Minibinder variants against the Sporomusa ATP synthase F1 epsilon subunit

The target is the F1 epsilon subunit of ATP synthase from Sporomusa.

Target sequence: MSKTLRLEVMNPDHRVYEGQVSMVIVRATTGEMGILPGHAPLVALLDARPVRIRHEEGELQIPVNGGILLVKPDLVTILSAH

Starting binder sequence: SNMTPEELAEARRYKRKLLRAIHEFYTAAKDEYDALVAAGDEKDAARIKELEQIMEFITKLRAWLLKLP

Predicted complex (target, then binder):
């Protein structure tokens, strides 16, 4: 059984994405980072770059126009500016 | 846009979920900010600025959300 975390990408008025993923790759203002299941808690400001998601069947990109990231061990929440 | 009663109920639930989520973001940012400011280490200046930007973003978003019916 592959380890996964829940990803939610939210706009102010609707949810853009929800799913179980094996890795989330983001561009924070301090650099690119990869987030795996069990990652320590983290809050970060995001650049306007696509969020990259890896899951069992491949990789997906979600457009995000800046925003903020909250990491918990089994949940990553991204609140997009737009 | 004409929403059904169920679509409207979902939009209201989403707003409440979003308000709870941004409270959590703010709390995490504020806790770290307070700790770094108290430590007084000049190497943390860039992180402190980032945390201020995060808190400002959330404050503006919360104000906008609370104006909605």
């Amino acid at each position: 059984m592959s380890k996964t975390l829940r990803l939610e990408v939210m706009n102010p008025d609707h949810r853009v994405y929800e799913g179980q993923v094996s890795m989330v790759i983001v561009r924070a203002t301090t650099g690119e980072m990869g987030i795996l299941p069990g990652h320590a808690p983290l809050v970060a400001l995001l650049d306007a770059r696509p969020v990259r998601i890896r899951h069992e069947e491949g990789e997906l990109q979600i457009p995000v126009n800046g925003g903020i990231l909250l990491v918990k061990p089994d949940l990553v929440t991204i609140l997009s500016a737009h | 846009s004409n929403m059904t009663p169920e679509e409207l109920a979902e939009a209201r639930r989403y707003k409440r979920k979003l308000l709870r989520a941004i409270h959590e973001f703010y709390t995490a940012a504020k806790d770290e900010y307070d700790a770094l400011v108290a430590a007084g280490d000049e190497k943390d200046a860039a992180r402190i600025k980032e945390l201020e930007q995060i808190m400002e973003f959330i404050t503006k978003l919360r104000a906008w959300l609370l104006k909605l019916p």

All structures and binding outcomes described here come from computation, and none has been measured in an experiment.

Trial 1 makes the substitution Ile54→Phe in the binder's second helix and is predicted to be deleterious. Ile54 sits against a hydrophobic patch formed by the target's Val43, Ala44, Leu45 and Ile68. Phenylalanine reaches the same residues, but the binder's Glu50 loses its hydrogen bond to the backbone of target Leu45, binder Gln53 comes off that leucine, and binder Leu61 leaves target Pro12. The larger ring probably keeps the helix from seating closely.

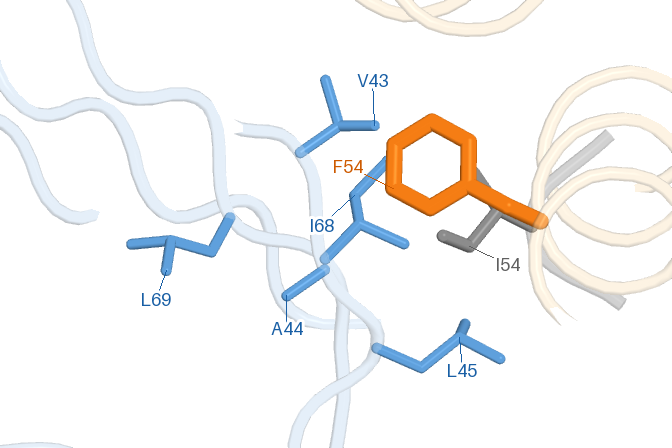
Ile54→Phe beside target Val43, Ala44, Leu45 and Ile68, with the old side chain in gray, the new one in orange and target residues in blue. In every panel, a dashed line is a polar contact in that particular model; the discussion ignores those that don't recur across predictions.

In trial 2, Tyr14→Gln in the first helix is predicted to be deleterious. The tyrosine lies across the target's Met10, Asp13, His14 and Arg15 and hydrogen bonds to the backbone of target Asn11 and His14. Glutamine only grazes Met10, and some packing elsewhere is lost too. A new hydrogen bond from binder Glu50 to target Thr29 apparently cannot make up for the missing ring and hydroxyl.

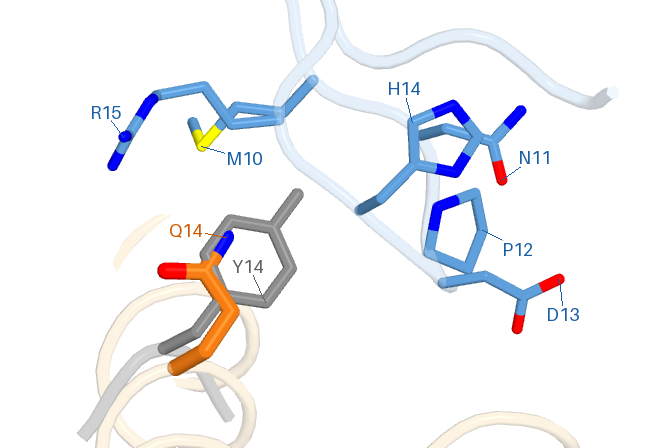
Tyr14→Gln with the target segment from Met10 to Arg15.

Trial 3 tests Ile22→Glu in the first helix, with a neutral predicted effect. The isoleucine rests on target Leu79, which glutamate scarcely reaches. The binder's Leu18 and Leu61 also lose contact with Leu79, while its Ala21 moves against it. Packing around this leucine seems able to rearrange at little cost. The starting design remains the running best.

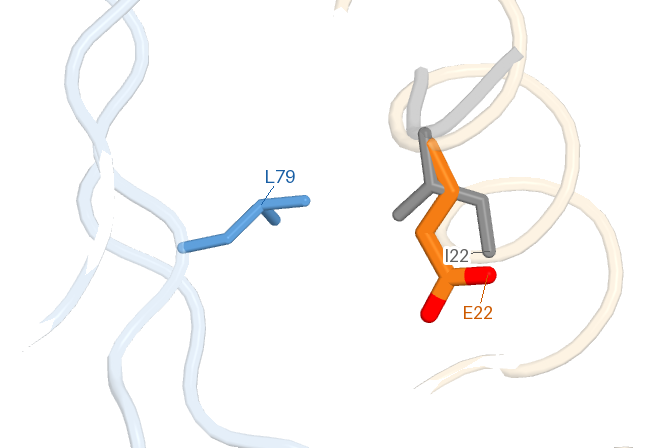
Ile22→Glu next to target Leu79.

The substitution in trial 4, Lys17→Phe in the first helix, is predicted to be neutral. Lysine forms a salt bridge with target Glu8 and leans on target Met10, but it also sits near the positive charge of target Arg15. Phenylalanine keeps only the Met10 contact. Removing an attraction and a repulsion together may leave the balance about where it was.

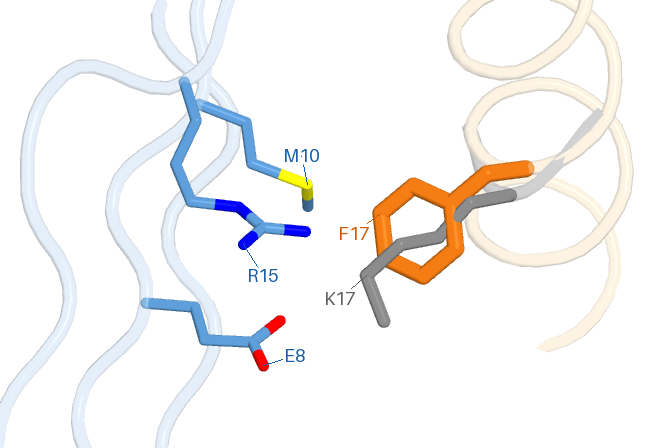
Lys17→Phe with target Glu8, Met10 and Arg15.

Trial 5 combines Tyr14→Glu in the first helix with Arg47→Phe in the second, and the pair is predicted to be strongly deleterious. In the running best, Tyr14 covers the target's Met10 to Arg15 segment, and Arg47 hydrogen bonds to the backbone of target Val43. The variant cannot be placed reliably on the target, so its contacts are unknown. Glutamate lacks the aromatic ring and a phenylalanine side chain cannot donate a hydrogen bond, so either change could contribute.

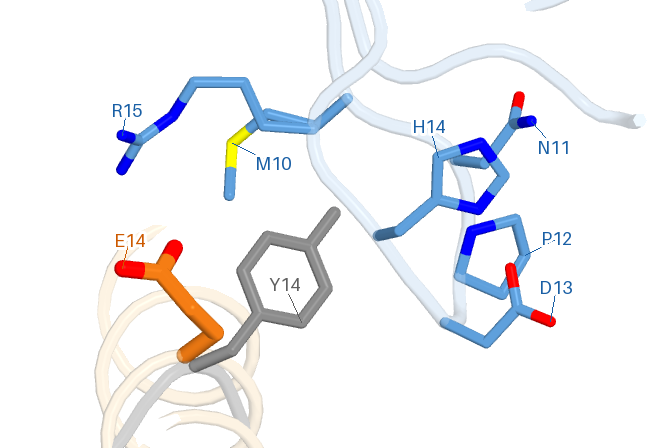
Tyr14→Glu near target Met10 to Arg15, with the variant overlaid on the earlier design's pose.

For trial 6, Phe57→Tyr in the second helix, the prediction is neutral. Phenylalanine lies over the target's Gly67, Ile68 and Ala81. Tyrosine keeps Ile68 and Ala81, gives up Gly67 and adds a hydrogen bond to the Ala81 backbone. Either aromatic ring appears to suit this surface, and Phe57 stays.

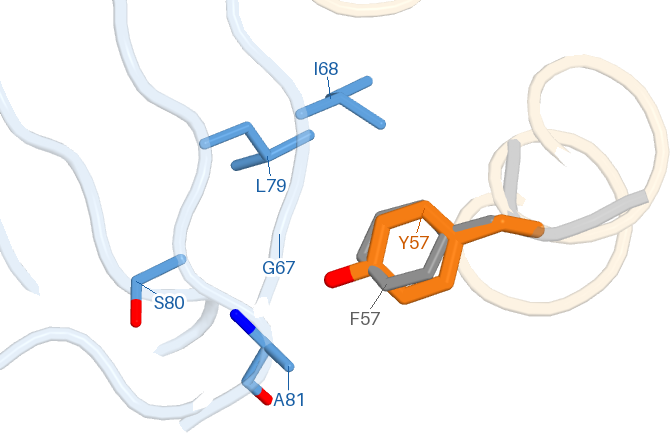
Phe57→Tyr with target Gly67, Ile68 and Leu79 to Ala81.

Trial 7 pairs Glu50→Gly with Leu51→Lys in the second helix and is predicted to be strongly deleterious. Before the change, Glu50 hydrogen bonds to the backbone of target Leu45, and Leu51 brushes target Val43. Afterward, no dependable binding arrangement emerges. Glycine may weaken the helix as well as remove the hydrogen bond, and lysine brings a charge near a hydrophobic patch, but their effects cannot be separated.

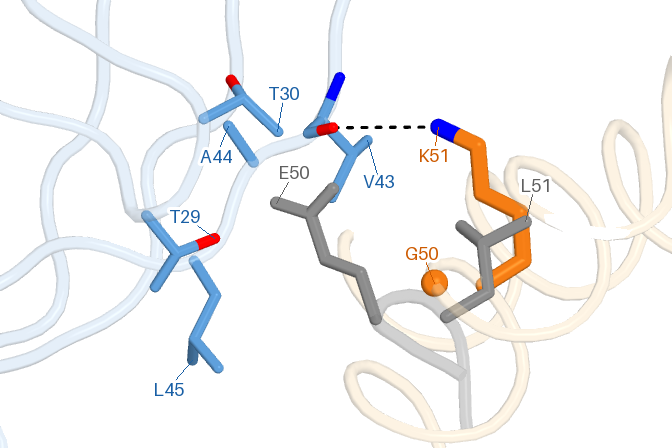
Glu50→Gly and Leu51→Lys with target Thr29, Thr30 and Val43 to Leu45.

In trial 8, Trp64→Tyr near the end of the second helix is predicted to be beneficial. Tryptophan rests on Pro12 in a target loop. Tyrosine keeps that contact and adds a hydrogen bond to the neighboring target Asp13, whose carboxylate is a natural partner for a hydroxyl. This plausibly outweighs the packing lost elsewhere, on target Leu69 and Leu79. The variant becomes the running best.

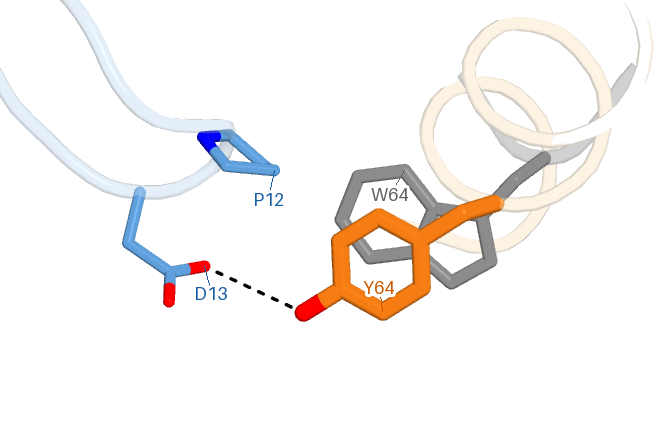
Trp64→Tyr beside target Pro12 and Asp13.

Trial 9 makes Leu18→Val in the first helix, which is predicted to be neutral. Leucine touches the target's Met10 and Pro12, whereas the shorter valine meets target Leu79. Binder Phe25 regains target Leu69, and binder Leu61 regains Leu79. This looks like an even exchange of hydrophobic contacts, and the running best is unchanged.

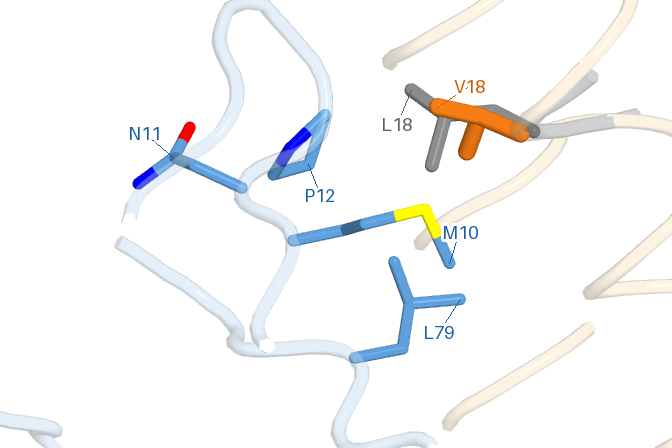
Leu18→Val with target Met10, Asn11, Pro12 and Leu79.

Phe25→Met, the first-helix substitution in trial 10, is predicted to be beneficial. Both side chains sit on the strand surface made by the target's Ile68, Leu70, Thr77 and Leu79. With methionine, binder Ala28 reaches target Val43 and binder Leu61 returns to Leu79, although the binder's Ile22, Phe57 and Tyr64 each give up some packing. A flexible, nonpolar side chain may let the helices settle more comfortably than the rigid ring does. Met25 is carried forward with Tyr64.

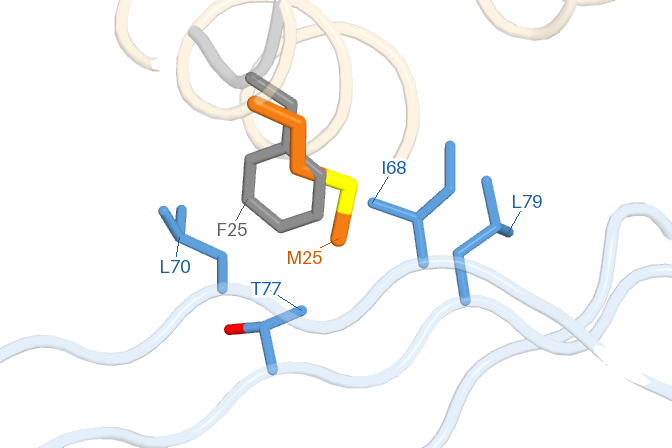
Phe25→Met against target Ile68, Leu70, Thr77 and Leu79.

Trial 11 introduces Gln53→Glu in the second helix and is predicted to be neutral. The two side chains are nearly the same shape, and both lie against target Leu45. The contact probably depends on their shared carbon chain more than on the charge at the tip. Gln53 is retained.

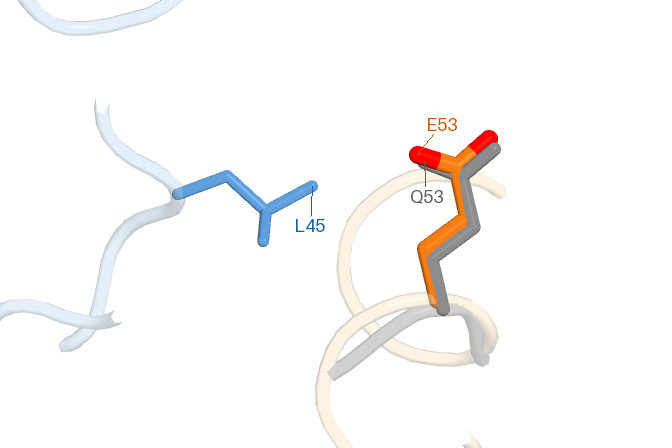
Gln53→Glu next to target Leu45.

In trial 12, Met25→Gln is predicted to be strongly deleterious. Glutamine still meets the target's Ile68 and Leu70 but loses methionine's contacts with Thr77 and Leu79, and binder Ala28 separates from target Val43. Binder Lys17 also ends up near the like charge of target Arg15. Since glutamine and methionine are similar in length, the likely problem is a polar amide on a surface that accommodates nonpolar methionine or phenylalanine.

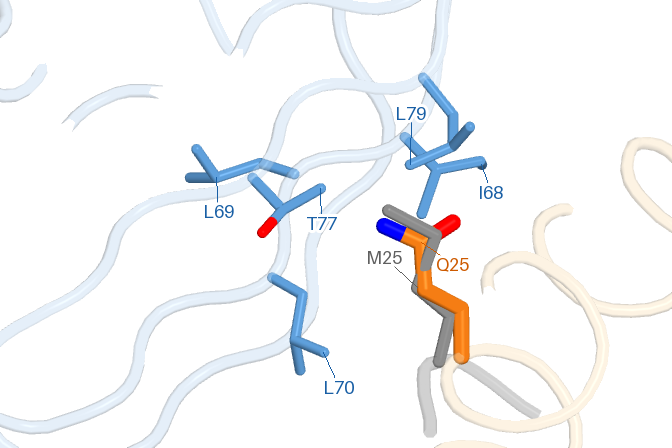
Met25→Gln with target Ile68 to Leu70, Thr77 and Leu79.

Trial 13 places Glu10→Gly early in the first helix, and its predicted effect is neutral. Glutamate makes only glancing contact with target Arg15 in the running best, and glycine has no persistent contact with the target. The position seems to contribute little, and Glu10 stays.

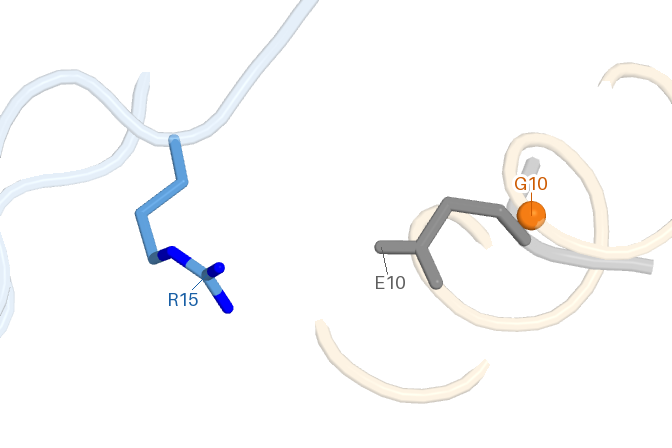
Glu10→Gly near target Arg15.

The substitution in trial 14, Leu61→Asn in the second helix, is predicted to be neutral. Leucine spans the target's Pro12 and Leu79, while asparagine keeps only Leu79. Binder Leu65 takes over at Pro12, and other packing is gained at target Leu79 and Gly67 and lost at target Asp13 and Ile68. Neighbors appear to compensate for the more polar residue, and the substitution is not kept.

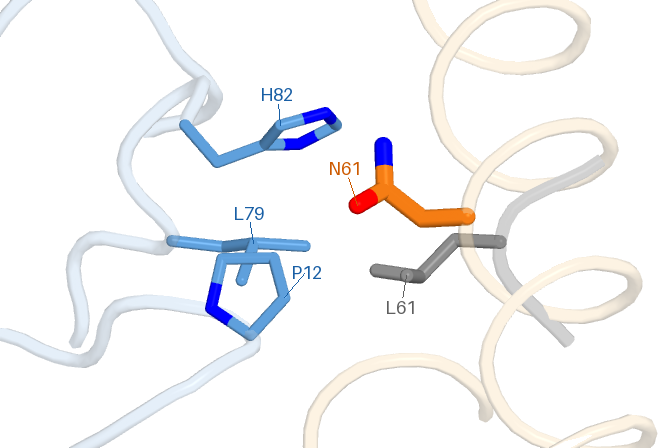
Leu61→Asn with target Pro12, Leu79 and His82.

Trial 15 tests Lys17→Asn, and the prediction is neutral. The shorter, uncharged side chain loses the salt bridge to target Glu8 and only skims target Met10, where lysine had rested. Together with trial 4, this suggests that the salt bridge adds little overall, perhaps because water competes for the charges. The running best keeps Lys17.

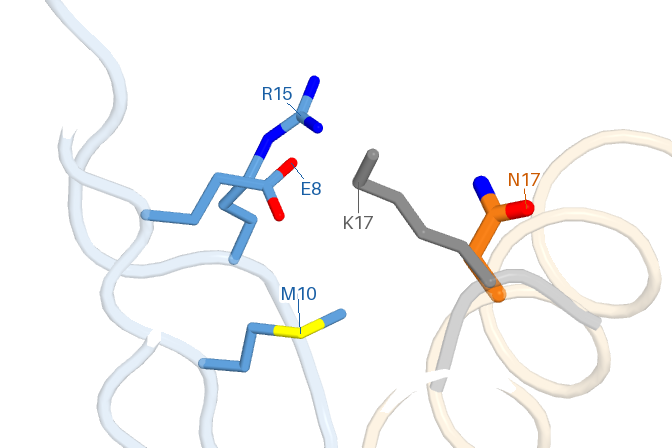
Lys17→Asn with target Glu8, Met10 and Arg15.

Trial 16 combines Leu18→Val in the first helix with Leu61→Thr in the second and is predicted to be beneficial. Valine trades leucine's packing on target Met10 and Pro12 for light contact with those residues, Asn11 and Leu79. Threonine preserves the contacts of Leu61 with target Pro12 and Leu79. Binder Ala21 now meets Met10, binder Ile22 meets Leu79 and binder Phe57 meets target Gly67, while binder Ile58 leaves target Ile68. The smaller side chains may let their neighbors approach the target. Leu18→Val alone is neutral in trial 9, but that design still has Phe25, and Thr61 is not tested alone, so the gain belongs to the pair. Both enter the running best.

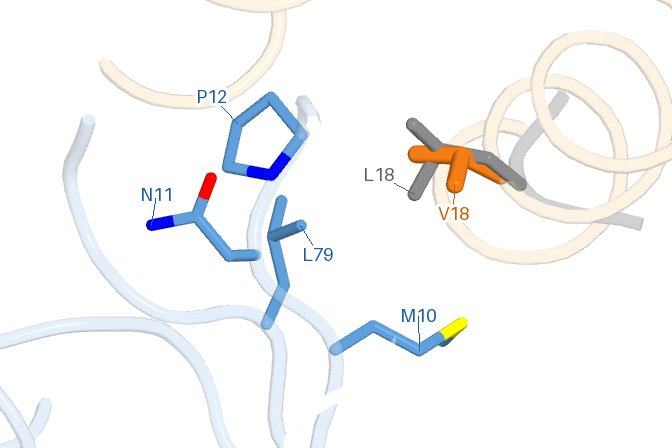
Leu18→Val among target Met10, Asn11, Pro12 and Leu79.

In trial 17, Ala21→Val in the first helix is predicted to be neutral. Valine keeps alanine's contact with target Met10 and extends to target Thr77, and binder Ile58 regains target Ile68. Against that, the binder's Ile22 and Thr61 come off target Leu79, and target Arg15 loses a salt bridge with binder Glu10 while drawing near binder Lys17. The gains and losses seem to cancel, and Ala21 stays.

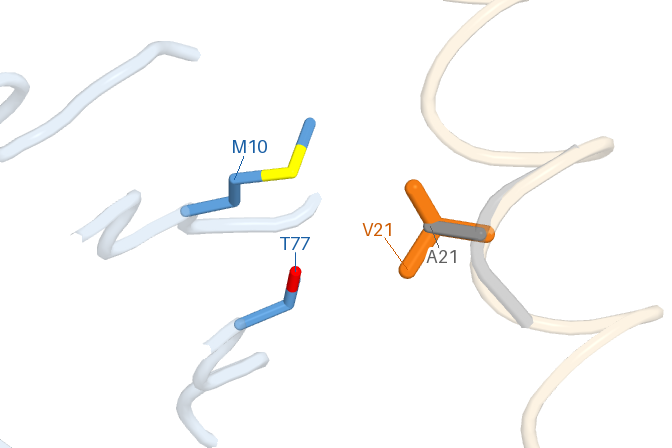
Ala21→Val beside target Met10 and Thr77.

The best design overall is the variant from trial 16, which carries Leu18→Val, Phe25→Met, Leu61→Thr and Trp64→Tyr. It is predicted to bind far better than the starting design, and its interface is modelled with confidence.

Final binder sequence: SNMTPEELAEARRYKRKVLRAIHEMYTAAKDEYDALVAAGDEKDAARIKELEQIMEFITKTRAYLLKLP

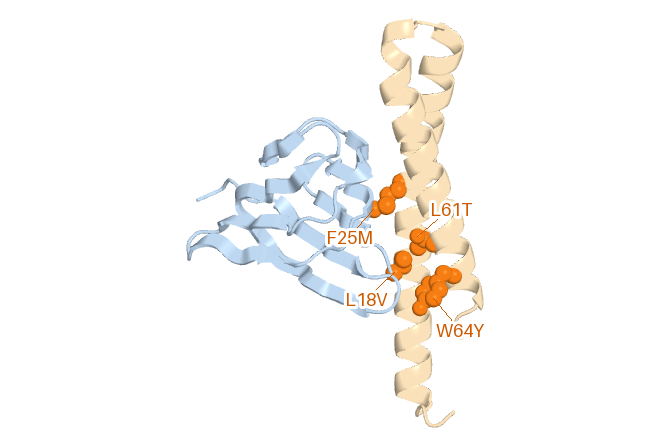
The whole final complex, with the target in pale blue, the binder in pale orange and the side chains that differ from the start as orange spheres.

The predictions favor a binder that covers the target's hydrophobic strands with nonpolar side chains of fitting size. At binder position 25, facing target Ile68, Leu70, Thr77 and Leu79, methionine is preferred to phenylalanine. At position 54, facing target Val43 to Leu45 and Ile68, isoleucine is preferred to phenylalanine. Position 57 accepts phenylalanine or tyrosine over target Ile68 and Ala81. Near target Pro12 and Leu79, valine at binder position 18 together with threonine at 61 is favored over a pair of leucines.

Around this core, the predictions favor tyrosines on the target's Asn11 to His14 turn, with binder Tyr14 hydrogen bonding to the backbone and binder Tyr64 to Asp13. The binder's Arg47 and Glu50 hydrogen bond to the backbone of target Val43 and Leu45 and are sensible to keep, although each is changed only alongside another residue. Binder positions 10, 17, 21, 22 and 53 tolerate the substitutions tried. The changes to avoid, according to the predictions, are a polar amide at position 25, a bulky ring at 54, loss of the tyrosine at 14, and the combinations of Glu14 with Phe47 and of Gly50 with Lys51.